The binder covered a largely helical surface of the 50S ribosomal protein L7ae from Acidaminobacter. Small and hydrophobic side chains lined the middle of this patch, with lysines and other polar residues around its rim. No experiments were involved: all structures and binding effects described here are computational predictions.

Target sequence: MNNAFLTLLGFAQKAGKLVAGEDTVHIALKKRKVKLLIVAGDASDNTKDRANQWKASFNVELLDVLDKDTLSQAIGKSNRALIGVVDQGFATQMLKLNRAPETSESEDALVSESPLDADSMEKTGE

Starting binder sequence: DNEEFEKLSKREQVAELISFLIMYGKDIKSNLKNNPDVSLEEIIESLEGFKLMVEHVKKQVEEIKAEQ

Here is the predicted structure of the unmutated complex.
Amino acid sequence: MNNAFLTLLGFAQKAGKLVAGEDTVHIALKKRKVKLLIVAGDASDNTKDRANQWKASFNVELLDVLDKDTLSQAIGKSNRALIGVVDQGFATQMLKLNRAPETSESEDALVSESPLDADSMEKTGE
Amino acid sequence: DNEEFEKLSKREQVAELISFLIMYGKDIKSNLKNNPDVSLEEIIESLEGFKLMVEHVKKQVEEIKAEQ
């Protein structure tokens, strides 16, 4: 469903429901207008770190998807690694279109602890 | 280009947005026909996105009408 996501993204841009670029997104976050952050999968480490910091500090959802060229082309811009969605309806639909396929009825409430059999014990005496 | 879009008349802007609906519908159709990995739940969710886009376009047409 990547094509549906990209088409919805382009529509949202022309509908005035997106802000693009780090400074513009930050301003919109401070005004509490951003309902979803989108960061390009190939964005720089600094940009990804910034997006994750904003996810936490502004309590917004973050999609780390696709790449800068694909996202920029979809919104009719160039060189955009960071996008803010400023409409809840569009944000909700973009999140739904990007949910991973479920292999079971695992809501996010049940955490899989088996990627490594290592216990994350922080009491090792550092 | 967003700047070219903004230079369009309001009626032309609506027509351009309809082009996105057409593309969106074609993508849904293609997934139903050609992509067995796309679940019907995902198709239903895409149709909700389609509905959202239609409502936005309808609102813009209503705004044009109200400015007369």

The binder had three helices. From the second, L17 and F20 lay against target F11 and K14, while from the third, M53, H56 and V57 gathered around the same F11. Each variant was compared with the baseline, the best design up to that point.

The variant L17R/S46M was predicted to bind much more weakly. In helix 2, R17 kept the leucine's contacts with target F11 and K14 and added a hydrogen bond to the K14 backbone. In helix 3, M46 rested on target A4, which serine had only grazed. A positive charge beside a lysine and an aromatic ring may have cost more than the hydrogen bond repaid.

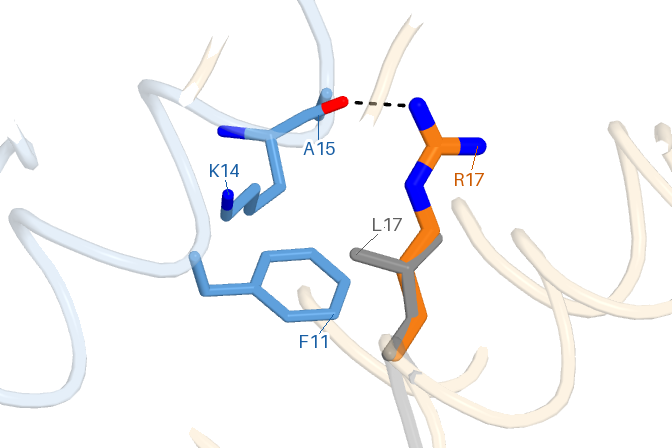
L17R near target F11, K14 and A15, with the old side chain gray, the new one orange and target residues blue. The close-ups each come from a single predicted structure, whose polar contacts are dashed; only those that persist from model to model count as bonds in the text.

E45D/L52F, both in helix 3, left predicted binding about the same. The larger F52 retained target G89 and F90 and also reached L8 and Q93, while position 45 traded target K96 for L97. The binder shifted, and its Y24 lost target A4, so gains and losses may have cancelled. Neither substitution was kept.

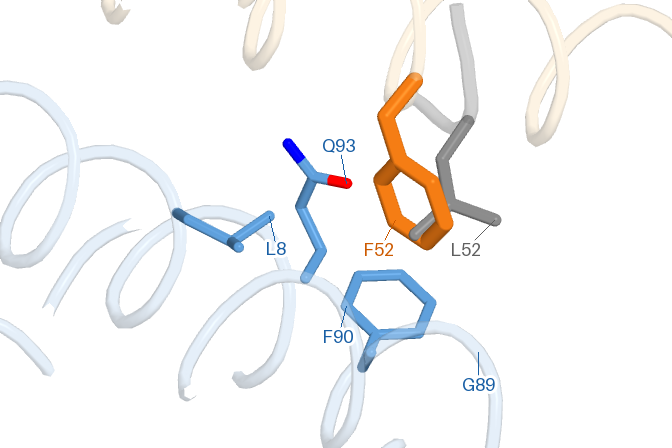
L52F with target L8, G89, F90 and Q93.

L17Y/E45S/M53W was computed to be highly unfavorable. No reliable binding arrangement emerged, so the new contacts could not be read. Binder L17 and M53 had both touched target F11, and two bulky rings may have crowded that spot. Serine also shortened the side chain that had reached target K96.

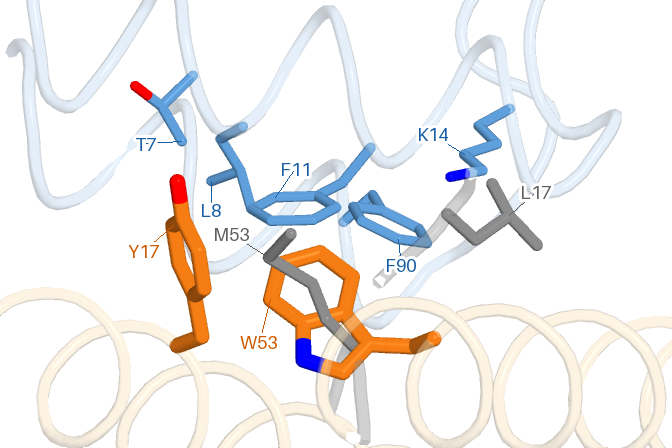
M53W and L17Y with target T7, L8, F11, K14 and F90.

With L17M/E45D/H56F, the binder was predicted to bind more tightly. M17 extended the leucine's contacts to target A15. D45 gave up target K96 for a salt bridge with R99 and a backbone hydrogen bond to Q93. F56 met target F11 and A15 as histidine had, but with a nonpolar ring that plausibly suited them better. The substitutions could not be credited separately, and all three entered the baseline.

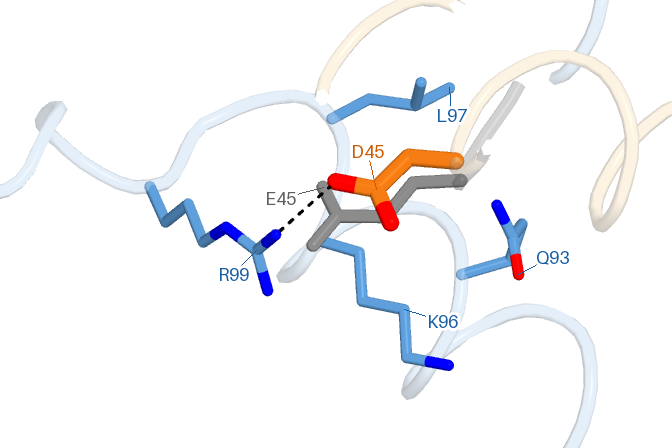
E45D with target Q93, K96, L97 and R99.

A large loss of binding was predicted for F5Y/M53W, which could not be placed on the target with confidence. F5, in helix 1, had leaned on target K14, and M53 had fitted against target L8 and F11. This second setback with W53 suggested that a rigid indole could not replace the flexible methionine, although the hydroxyl added at position 5 may also have mattered.

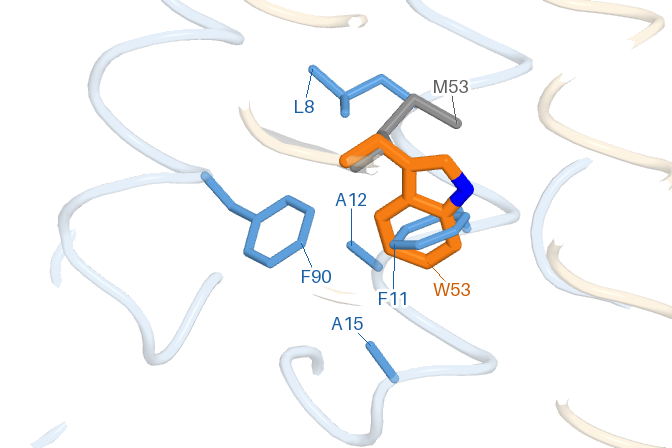
M53W, laid onto the earlier pose, with target L8, F11, A15 and F90.

F20L/E41Q/F56L was computed to be strongly unfavorable. L20 kept target F11 and K14 but no longer reached T7 or G10, and L56 exchanged target A15 for F90. In helix 3, neutral Q41 lost the salt bridge that glutamate had made with target R99. Binder D45 also lost its hydrogen bond to target Q93, so both the center and the rim were affected.

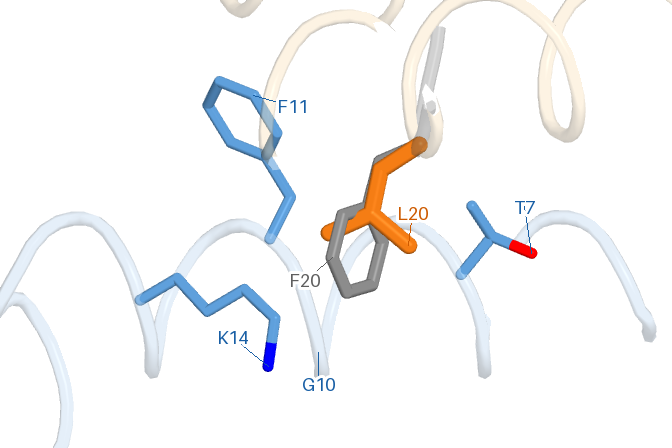
F20L with target T7, G10, F11 and K14.

The variant D27Q/E48I/F56L was predicted to bind far more weakly, and its position on the target was uncertain. D27, in helix 2, had hydrogen-bonded to target N3, and E48, in helix 3, had paired with target K96. Isoleucine could not form that salt bridge, and leucine again removed the ring beside target F11. Either loss could have contributed.

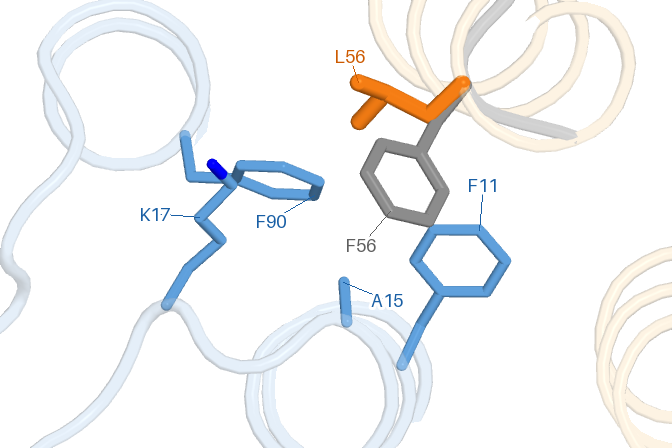
F56L, laid onto the earlier pose, with target F11, A15, K17 and F90.

M17Y/S46D/L52K also proved very unfavorable in the calculations, yielding no dependable model of the complex. Tyrosine brought a polar hydroxyl to the site bounded by target F11, K14 and A15. Lysine put a charge where leucine had covered target G89 and F90, probably a poor match for that nonpolar surface. S46 had made only glancing contacts.

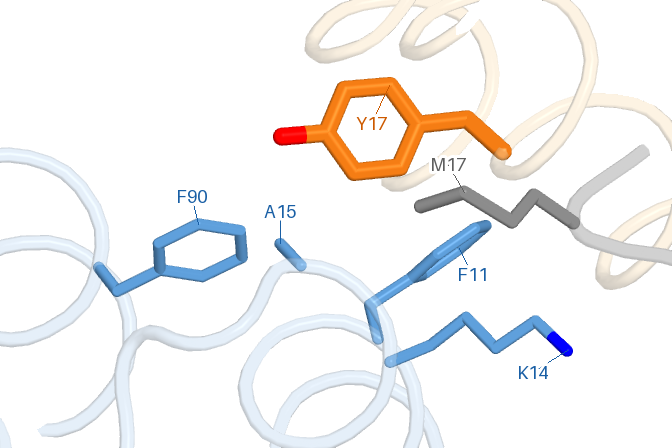
M17Y with target F11, K14, A15 and F90.

Predicted binding was essentially unchanged by M17F/S46D, and the baseline was retained. F17 touched target F11, K14 and A15, just as methionine had, while D46 merely brushed target A4 and L97. Position 17 could therefore hold an aromatic ring. The tolerance of D46 also pointed to Y17 or K52 as the likelier problem in the preceding variant.

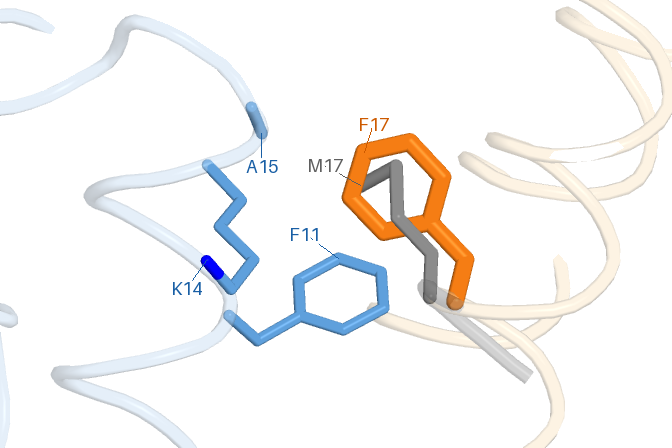
M17F with target F11, K14 and A15.

For Y24R/E41M, much weaker binding was predicted, with no trustworthy placement of the binder. Y24, in helix 2, had lain over target A4 and T7, small residues that presumably suit a flat ring better than a charged arginine. Methionine at position 41 meanwhile removed an acidic partner of target R99.

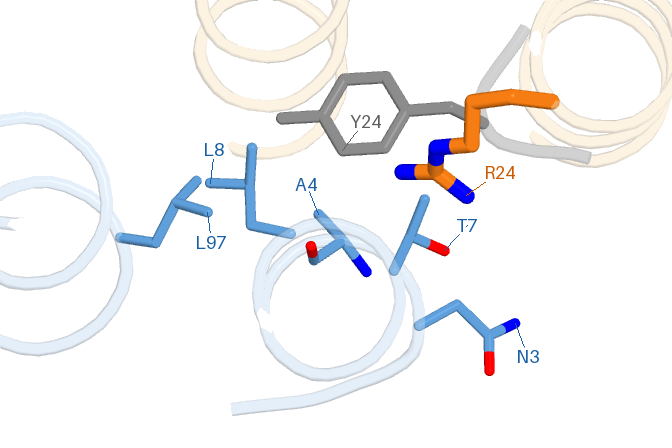
Y24R with target N3, A4, T7, L8 and L97.

Three substitutions in helix 3, E48L/G49S/M53K, were together computed to be highly unfavorable. The binder adopted a different orientation, in which K53 left target L8 and F11 to touch F90 and form a salt bridge with D87. S49 skimmed target D87 instead of Q93, and L48 lost the pairing with target K96. The new salt bridge apparently could not make up for the abandoned contacts.

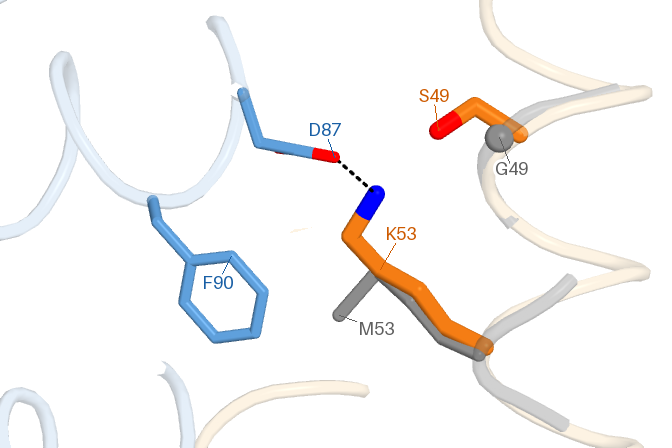
M53K and G49S with target D87 and F90, the old binder laid onto the new pose.

E41Y/D45A/E48Y was predicted to bind far more weakly. It removed the helix 3 carboxylates that had paired with target R99 and K96. In the shifted complex, Y41 lay against target E107, while A45 and Y48 made only faint contact near target Q93. Charge complementarity along this basic edge thus seemed important.

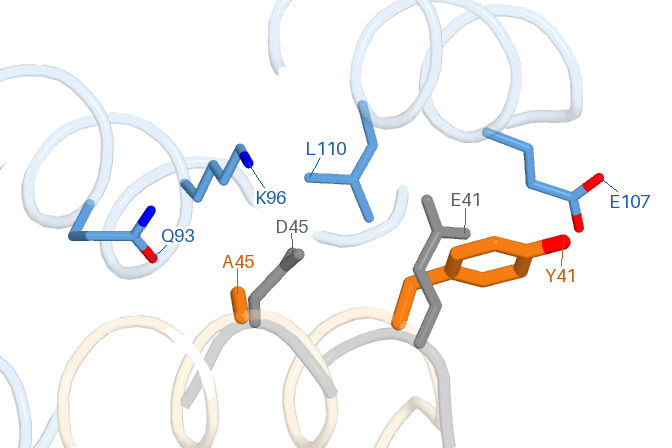
D45A and E41Y with target Q93, K96, E107 and L110, the old binder laid onto the new pose.

The calculations found F5E/D45T/G49S strongly unfavorable. E5 lost the ring's contact with target K14, although binder E16 now paired with that lysine. T45 touched target K96 and L97 but gave up the R99 salt bridge and the Q93 hydrogen bond. S49 made its own hydrogen bond to target Q93, yet the new polar contacts evidently did not offset the losses.

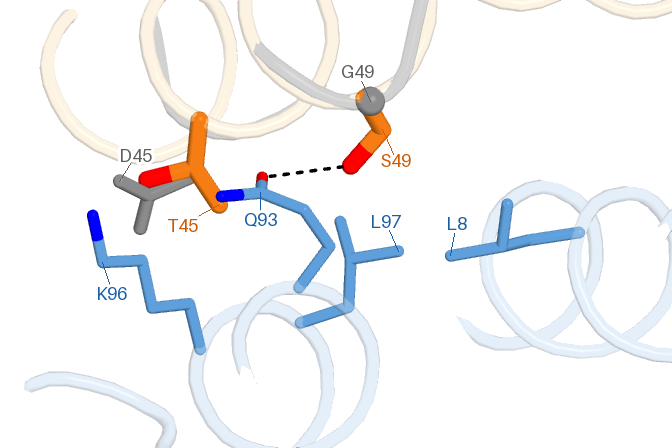
D45T and G49S with target L8, Q93, K96 and L97, the old binder laid onto the new pose.

F20D/D27Q, both in helix 2, was predicted to bind more tightly. D20 relinquished target T7 and G10 but still touched F11 and formed a salt bridge with K14. The longer Q27 lay along target N3, hydrogen-bonding to its backbone and to T7. Unlike the earlier leucine at position 20, aspartate offered a charge pair in return for the lost ring, which may explain the difference. Both substitutions joined the baseline.

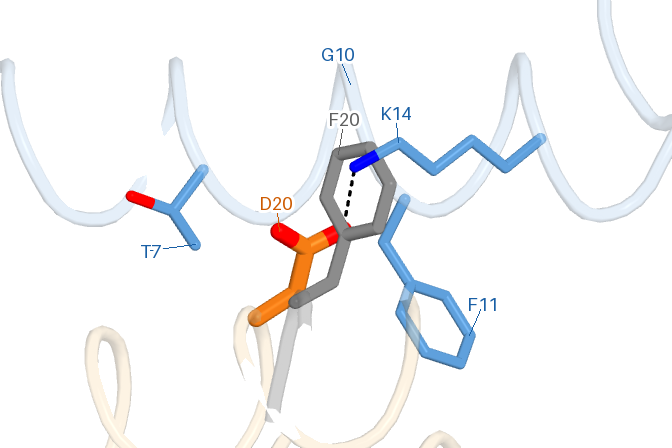
F20D with target T7, G10, F11 and K14.

D20W/Q27L/M53F was computed to be very unfavorable, and no convincing complex was obtained. Tryptophan could not pair with target K14, nor could leucine's side chain hydrogen-bond to target N3 or T7. Position 53 once more carried a ring where methionine had fitted against target L8 and F11.

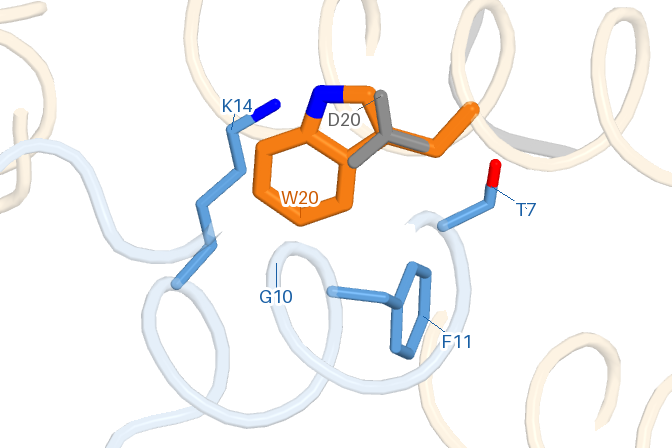
D20W, laid onto the earlier pose, with target T7, G10, F11 and K14.

The combination L21M/L52F/E63K was computed to be favorable. In helix 2, M21 reached target F11, where leucine had made no lasting contact. F52 covered target G89, F90 and Q93, as leucine did in this baseline, and position 63 in helix 3 stayed clear of the target. Binder V38 and E42 also gained contact with target M1. Fuller enclosure of F11 was a plausible cause, though it was not tested alone. All three substitutions were carried forward.

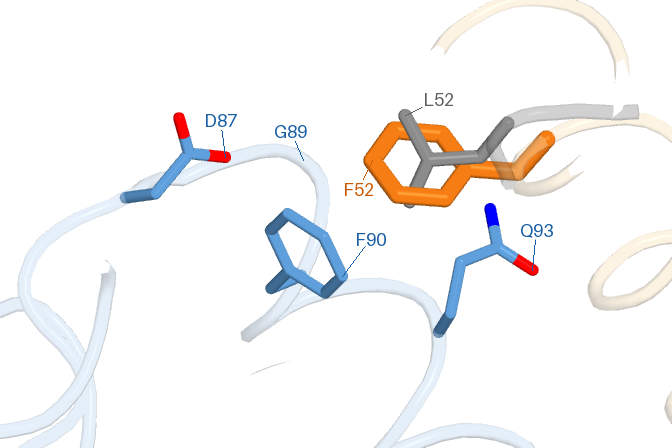
L52F with target D87, G89, F90 and Q93.

F5K/G49T/V57T was predicted to bind much more weakly. K5 lost contact with the like-charged target K14, and the more polar T57 only grazed target F11, which valine had pressed against. T49 met target L8 in place of the glycine's backbone hydrogen bond to target Q93. The binder shifted, suggesting that a side chain at position 49 hindered the close approach of helix 3.

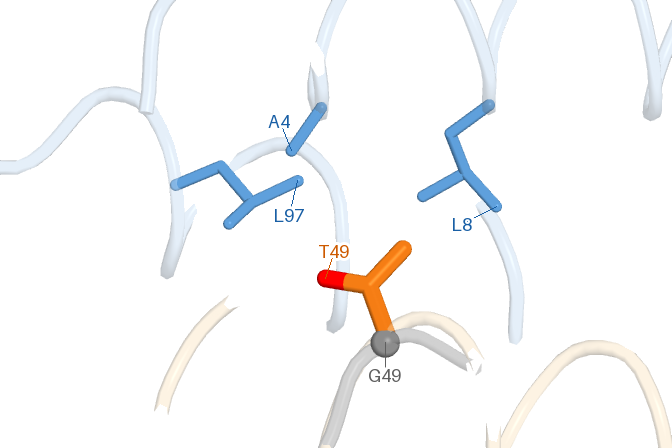
G49T with target A4, L8 and L97, the old binder laid onto the new pose.

The best design overall carried L17M/F20D/L21M/D27Q/E45D/L52F/H56F/E63K. It was predicted to bind far more tightly than the starting binder, and its interface was modelled with confidence.

Final binder sequence: DNEEFEKLSKREQVAEMISDMIMYGKQIKSNLKNNPDVSLEEIIDSLEGFKFMVEFVKKQVEKIKAEQ

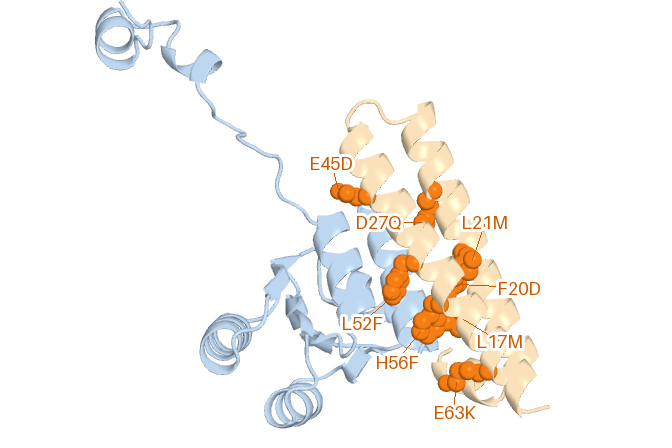
The final complex, with the target pale blue, the binder pale orange and side chains that differ from the start as orange spheres.

The predictions favored a nonpolar pocket around target F11, built from binder M17, M21, M53, F56 and V57. Beside it, F52 covered target G89 and F90, Y24 covered target A4 and T7, and F5 rested on target K14. At the rim, they favored acidic side chains facing the target's basic residues, with D20 at K14 and D45 at R99, and a hydrogen-bonding Q27 near target N3 and T7. E41 and E48 also seemed worth keeping, although neither held a steady contact in the final model.

Because the substitutions came in groups, the warnings apply less surely to any single residue. The predictions disfavored variants with arginine or tyrosine at position 17, a ring or lysine at 53, leucine at 56, or serine or threonine in place of G49. Those that replaced F5 or removed a carboxylate at 41, 45 or 48 also fared poorly. Overall, the models favored close hydrophobic packing at the center, a glycine where helix 3 passed target Q93, and negative charge along the basic rim.